# Mutations in a minibinder against a Cordycipitaceae cell wall galactomannoprotein

The target is a cell wall galactomannoprotein from Cordycipitaceae, or possibly one domain of it.

Target sequence: MKFSVITVAFFAGANAFVATPVERSPPSLVGRDLATVTNVLNDVKAGFNNLQAAATAFDGDAGPLKAEAASVIAKVEAGTTAVQNMTPLTVNECLSLVSPSNALATQGQSLVDELKSRLADVQTAKECDTVRNFLDTGVTDATALVAAIKAKSPTAVQSVVQTQGNKILKPLQDGQAAFAVGKCVNAA

Starting binder sequence: SKEEMIVALERRLRRLRRQLERHIALKARRGGEEAARDERAIRRLATAMAKTQDSIEDLKLQEAQ

In silico complex, binder last:
Amino acid sequence: MKFSVITVAFFAGANAFVATPVERSPPSLVGRDLATVTNVLNDVKAGFNNLQAAATAFDGDAGPLKAEAASVIAKVEAGTTAVQNMTPLTVNECLSLVSPSNALATQGQSLVDELKSRLADVQTAKECDTVRNFLDTGVTDATALVAAIKAKSPTAVQSVVQTQGNKILKPLQDGQAAFAVGKCVNAA
Amino acid sequence: SKEEMIVALERRLRRLRRQLERHIALKARRGGEEAARDERAIRRLATAMAKTQDSIEDLKLQEAQ
């Protein structure tokens, strides 16, 4: 803001109010790059939710599943690029990511549980590759996103960043195992 | 009560944050082995804060059920 917050002095009077606290601008080093990461996490979480809805509604036509899977992958890849282009986070900014990363991990587990519950329908529709390709690419791309965030994090908190990333990767890897070749087999 | 436990954990999180910020400030002004000790403290405090946040979130989920 080019102009400072205006301090207003009031003379004592019948309708005088105590001046409101001065609202300060956000620090220039805080908010923008943190918002980059939190927006990526929230966008991917919304993508997981949308893909889960497509899995719930799956009726043998994989069109909606493919569209939502591609959207999730695009969000992860765009997020990785955005993180690679940002300035490094502070220790406190990295710690503020614990909550949104936990929320994403919970949504990821819910998505994978729903995909597993649809295994038989996926096999009947001969769409095992649709789900397998999403999970394989998803693990690869989520690993890259975690590495990008870690590279933008102070050394002291890189283990915390990796621990949070592992919470997100674990359900995707469990899904990979459940839909692996030999585990998801297209019907004859 | 879960509400009392959440308040206690949030108080603990604020104490951990103050300690963390102290070590960040000291590390910025110090070098050598003193800065290395601050770095180790920052790592331990960051881990404790992440675990404390997890505990708060778990209790809030139980309370919502």

All structures and outcomes here are computed predictions, and none has been tested by experiment.

1. Arg17Ser is predicted to bind far more weakly than the starting design. Arg17 lies in the binder's first helix and only grazes the target's Asn92, yet with serine there the binder has no reliable placement on the target. So slight a contact does not explain so large a loss, and arginine stays.

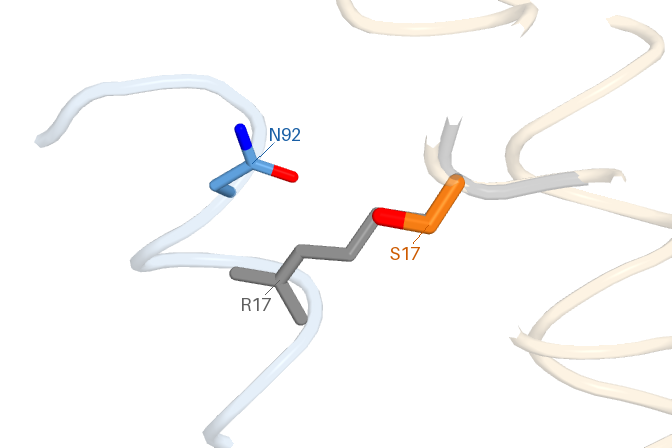
Arg17Ser superimposed on the starting design near target Asn92, with the old side chain in gray, the new one in orange and target residues in blue. Dashes in these pictures mark polar contacts in a single prediction; the description keeps to bonds found in a majority of the models.

2. Ile42Phe, in the second helix, is expected to be a much weaker binder than the start. Ile42 rests against the target's Val91, on a helix, and Ala156, in a loop, whereas the mutant finds no convincing bound arrangement. Both side chains are hydrophobic, so the likely problem is shape, with a rigid ring too large for the space beside these two residues. Isoleucine is kept.

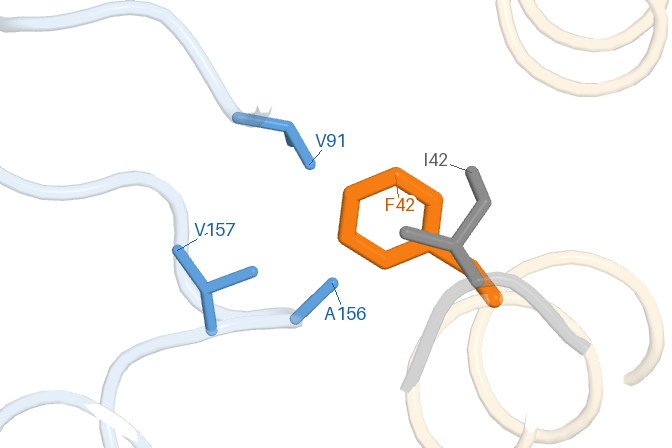
Ile42Phe superimposed on the starting design, with target Val91, Ala156 and Val157.

3. With Asp54Leu, predicted binding is greatly reduced. Further along the second helix, Asp54 makes a hydrogen bond to the target's Asn102 and a salt bridge to its Lys167. Leucine can make neither, and the modelled complex becomes uncertain. Setting a hydrocarbon against these polar groups probably leaves them without a partner, and the start remains the best design so far.

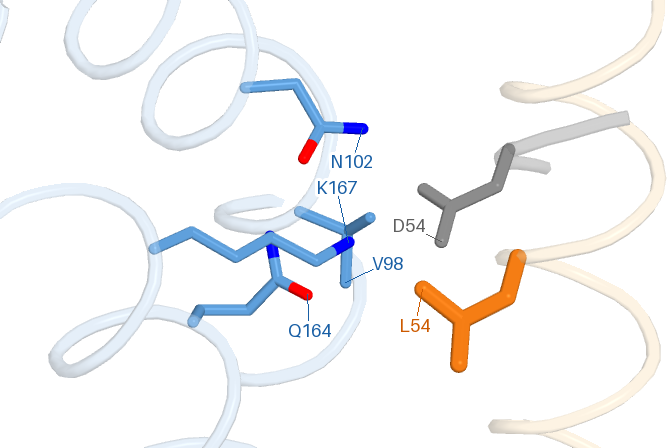
Asp54Leu beside target Val98, Asn102, Gln164 and Lys167.

4. Glu57Arg sharply reduces predicted binding and is set aside. Glu57, a turn beyond Asp54, lies against the target's Ser99 and hydrogen-bonds to both Ser99 and Asn102. The mutant cannot be placed well enough to read its contacts. Arginine replaces a hydrogen-bond acceptor with a longer, positively charged donor, which may fit this site poorly and may be repelled by the target's nearby Lys167.

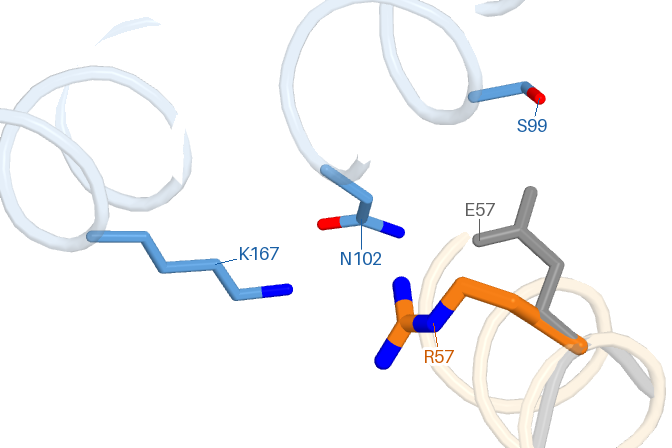
Glu57Arg superimposed on the starting design, with target Ser99, Asn102 and Lys167.

5. The Arg17Met mutant is expected to be a far weaker binder than the start. Methionine keeps much of arginine's length, but as with serine, no dependable complex emerges. This suggests that the charged end of Arg17 matters in some way that its faint contact with the target's Asn92 does not reveal. The starting design still stands.

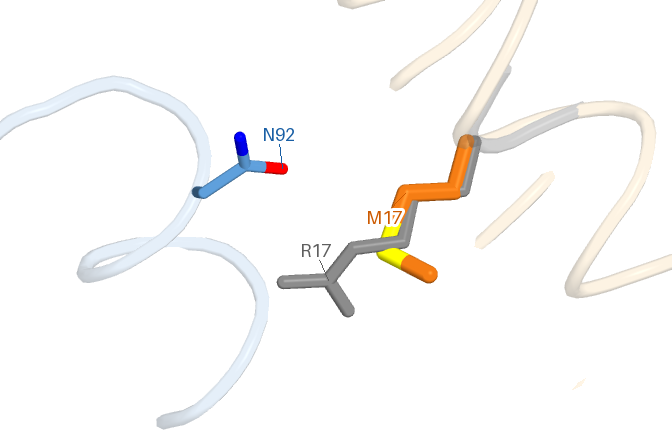
Arg17Met superimposed on the starting design near target Asn92.

6. Asp54Asn is predicted to bind more tightly and becomes the best design so far. Asparagine keeps the hydrogen bond to the target's Asn102, exchanges the salt bridge with Lys167 for a hydrogen bond, and adds another to Gln164. An amide can both donate and accept, which probably suits this cluster better than a carboxylate that only accepts or a leucine that does neither. Elsewhere, the binder's Ala50 settles against the target's Val160, while its Glu39 loses its packing against the target's Ala156.

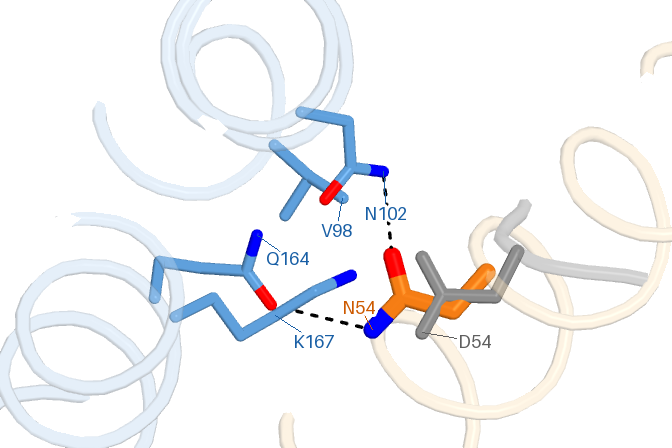
Asp54Asn beside target Val98, Asn102, Gln164 and Lys167.

7. Adding Arg43Lys to the Asn54 design leaves predicted binding essentially unchanged. Arg43, in the second helix, leans on the target's Ala156, and lysine does the same. Alanine's methyl group offers nothing to a charge, so the aliphatic stem common to both side chains is presumably enough. The mutation is not carried forward.

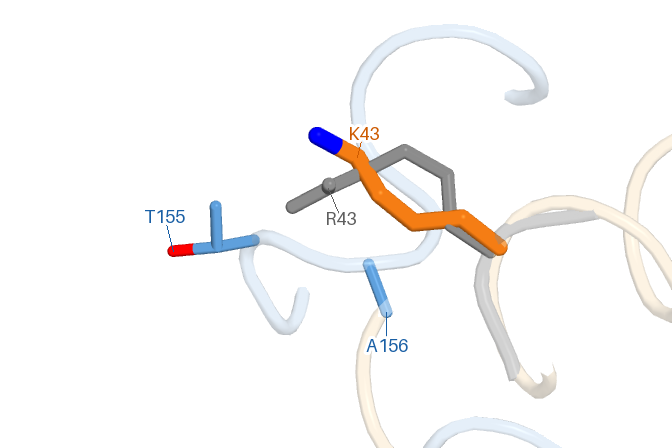
Arg43Lys with target Thr155 and Ala156.

8. Glu21Asn improves predicted binding. Glu21, in the first helix, hydrogen-bonds to the target's Asn92 in the starting complex, but in the best design so far it only brushes that residue. Asparagine restores the hydrogen bond, perhaps because a shorter, neutral amide lines up more easily with the amide opposite. The best design so far now carries Glu21Asn+Asp54Asn.

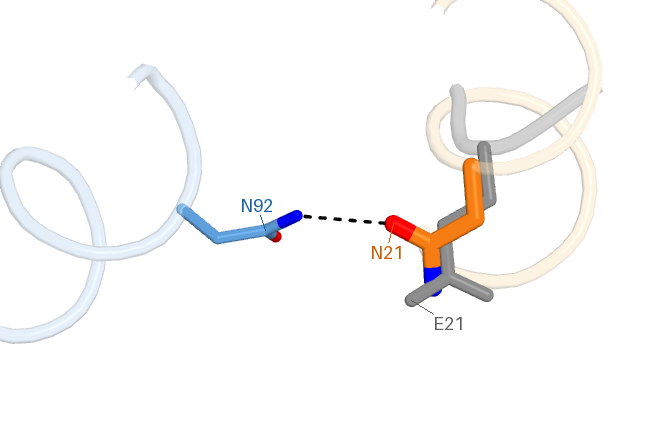
Glu21Asn with target Asn92.

9. Asn54Phe is expected to be a weaker binder than that double mutant. The hydrogen bonds to the target's Asn102, Gln164 and Lys167 disappear, and the ring makes only glancing contact with Asn102 and Lys167. The binder's Ala50 also leaves the target's Val160, while its Glu39 returns to lie against the target's Ala156 and hydrogen-bond to that residue's backbone. As with leucine, the loss of polar partners is the likely cost, and Asn54 is retained.

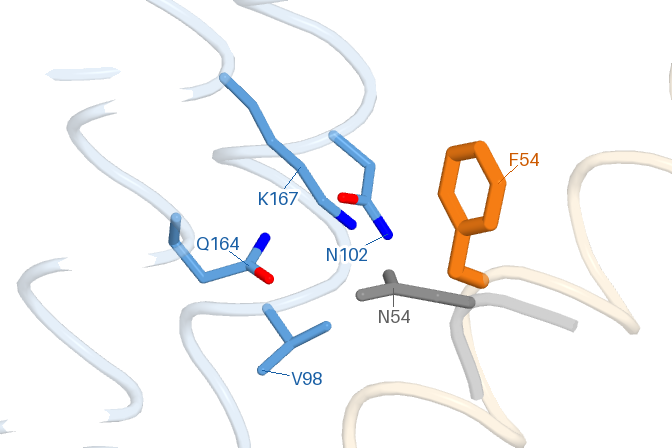
Asn54Phe beside target Val98, Asn102, Gln164 and Lys167.

10. Predicted binding is about the same with Thr47Phe. Thr47 sits in the second helix at the margin of the interface, just within reach of the target's Ser159 and Val160. Phenylalanine skims Val160 alone, so its extra hydrophobic surface appears to go largely unused. Threonine stays.

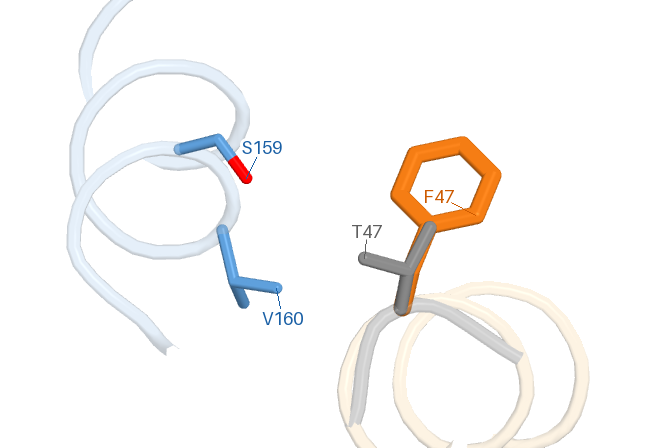
Thr47Phe with target Ser159 and Val160.

11. Thr47Trp is predicted to bind about as tightly as the best design so far. Where threonine makes only marginal contact with the target's Ser159 and Val160, the indole lies against Val160 and extends to Thr163. The position seems to have room for a large ring, but the added contact brings no clear benefit, and the mutation is not kept.

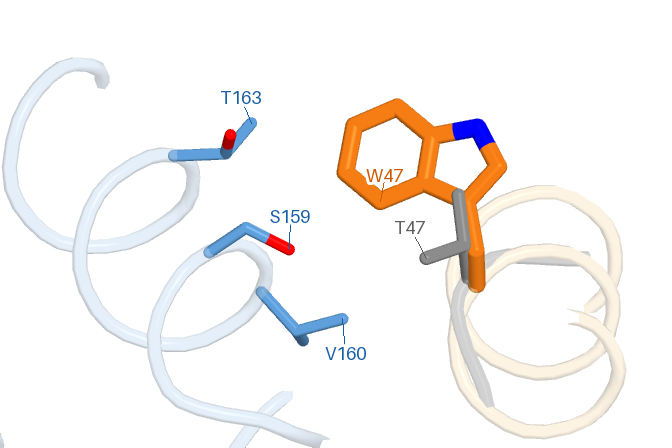
Thr47Trp with target Ser159, Val160 and Thr163.

12. Ala46Gln causes a large drop in predicted binding. Ala46, in the second helix, puts its methyl group directly against the target's Leu95, and with glutamine the binder's position on the target is no longer well defined. The two surfaces probably approach too closely here to admit a longer side chain, particularly a polar one among hydrophobic neighbors. Alanine is retained.

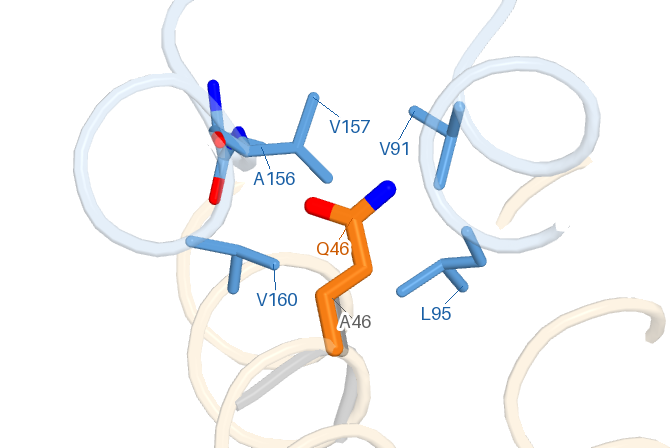
Ala46Gln superimposed on the preceding design, with target Val91, Leu95, Ala156, Val157 and Val160.

13. The Glu57Asp mutant is expected to be a stronger binder. Like glutamate, aspartate rests against the target's Ser99 and Asn102 and hydrogen-bonds to both. The differences lie a turn to either side, where the binder's Gln53 gains a hydrogen bond to the target's Ser99 and the binder's Leu61 meets the target's Thr106. Holding the same carboxylate on a shorter stem may let this stretch of helix sit closer. The mutation joins the two asparagines in the best design so far.

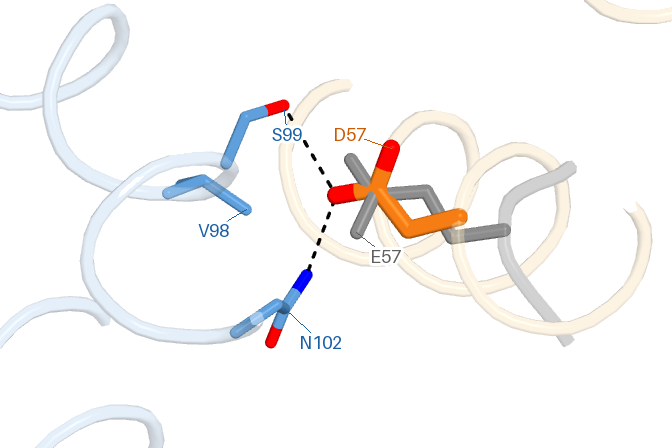
Glu57Asp with target Val98, Ser99 and Asn102.

14. Asp57Met is predicted to bind more weakly than the triple mutant. Methionine still lies against the target's Asn102, but the hydrogen bonds to Ser99 and Asn102 are gone, as are the contacts just gained by the binder's Gln53 and Leu61. Taken with the arginine and glutamate results, this suggests a preference for a short, acidic hydrogen-bond acceptor. Asp57 stays.

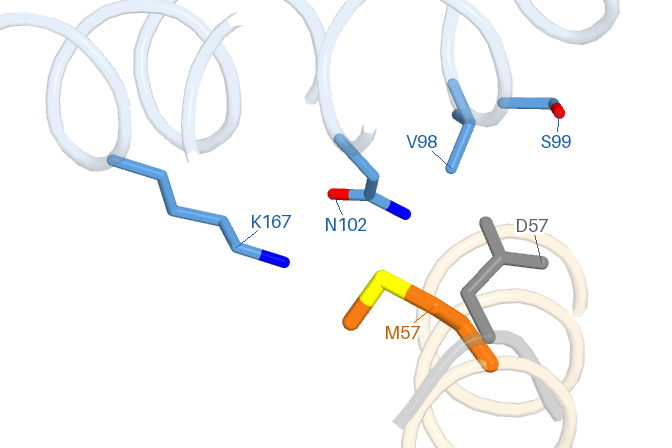
Asp57Met with target Val98, Ser99, Asn102 and Lys167.

15. Ile42Val makes no appreciable difference to predicted binding. In the best design so far, Ile42 sits against the target's Val91, and valine preserves that contact with one carbon fewer. The site appears to accept a slightly smaller branched side chain much more readily than the bulky phenylalanine tried in the starting design. Isoleucine remains in place.

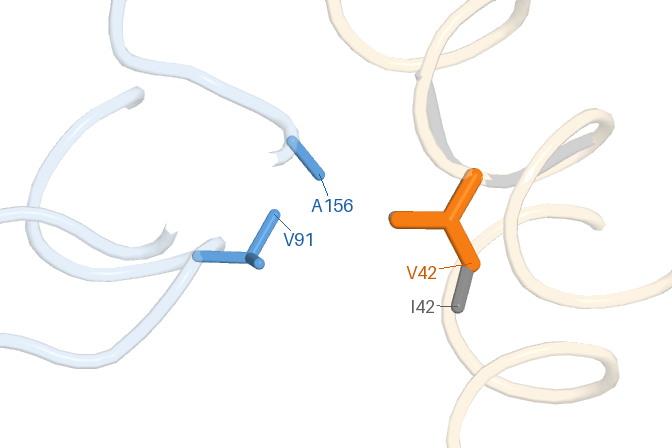
Ile42Val with target Val91 and Ala156.

16. With Arg43Val, predicted binding is effectively unchanged, and arginine is kept. Valine contacts the target's Ala156 just as arginine and lysine do. Since it is both short and uncharged, a little aliphatic surface seems to be all that this contact requires.

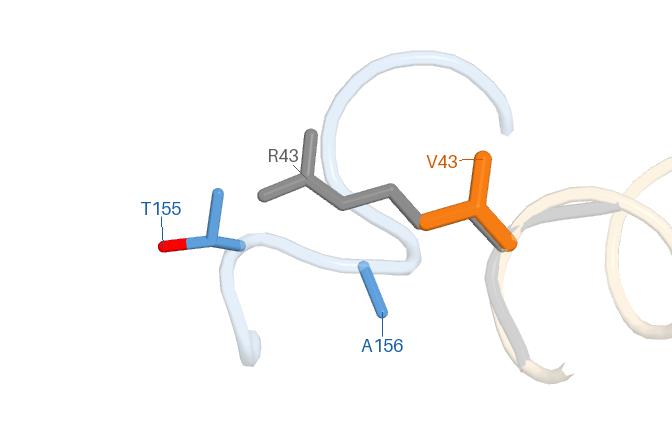
Arg43Val with target Thr155 and Ala156.

The best design overall is mutant 13, Glu21Asn+Asp54Asn+Glu57Asp. It is predicted to bind far more tightly than the start, and its interface is modelled with confidence.

Final binder sequence: SKEEMIVALERRLRRLRRQLNRHIALKARRGGEEAARDERAIRRLATAMAKTQNSIDDLKLQEAQ

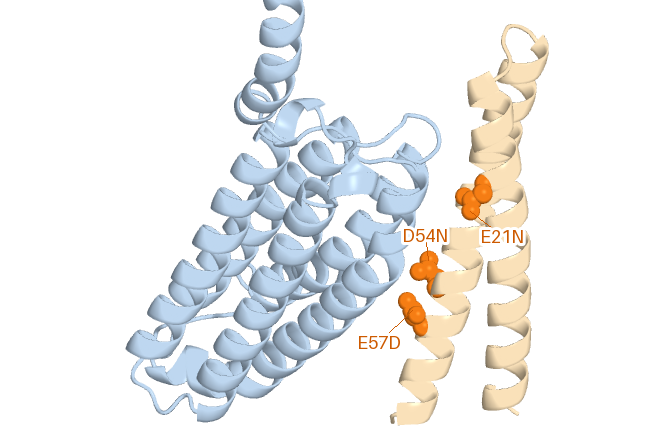
The whole final complex, with the target in pale blue, the binder in pale orange and the side chains of Glu21Asn+Asp54Asn+Glu57Asp as orange spheres.

The predictions favor a binder that meets this target's hydrophobic patch with aliphatic side chains of the right size. The binder's Leu20, Ile24 and Ile42 cover the target's Val91, its Ala46 and Met49 meet Leu95, and its Ala50 meets Val160. Of these, only positions 42 and 46 are varied here: isoleucine or valine suits the first, and the small alanine suits the second.

Against the target's polar residues, the predictions favor short side chains that make hydrogen bonds. Asparagine at binder position 21 pairs with the target's Asn92, asparagine at 54 with Asn102, Gln164 and Lys167, and aspartate at 57 with Ser99 and Asn102, flanked by contacts from the binder's Gln53 and Leu61. The binder's Arg17 is best kept despite its slight contact, while positions 43 and 47 tolerate the changes tried without a predicted gain. The things to avoid are an aromatic ring at 42, a long polar side chain at 46, hydrophobic replacements at 54 or 57, and arginine at 57.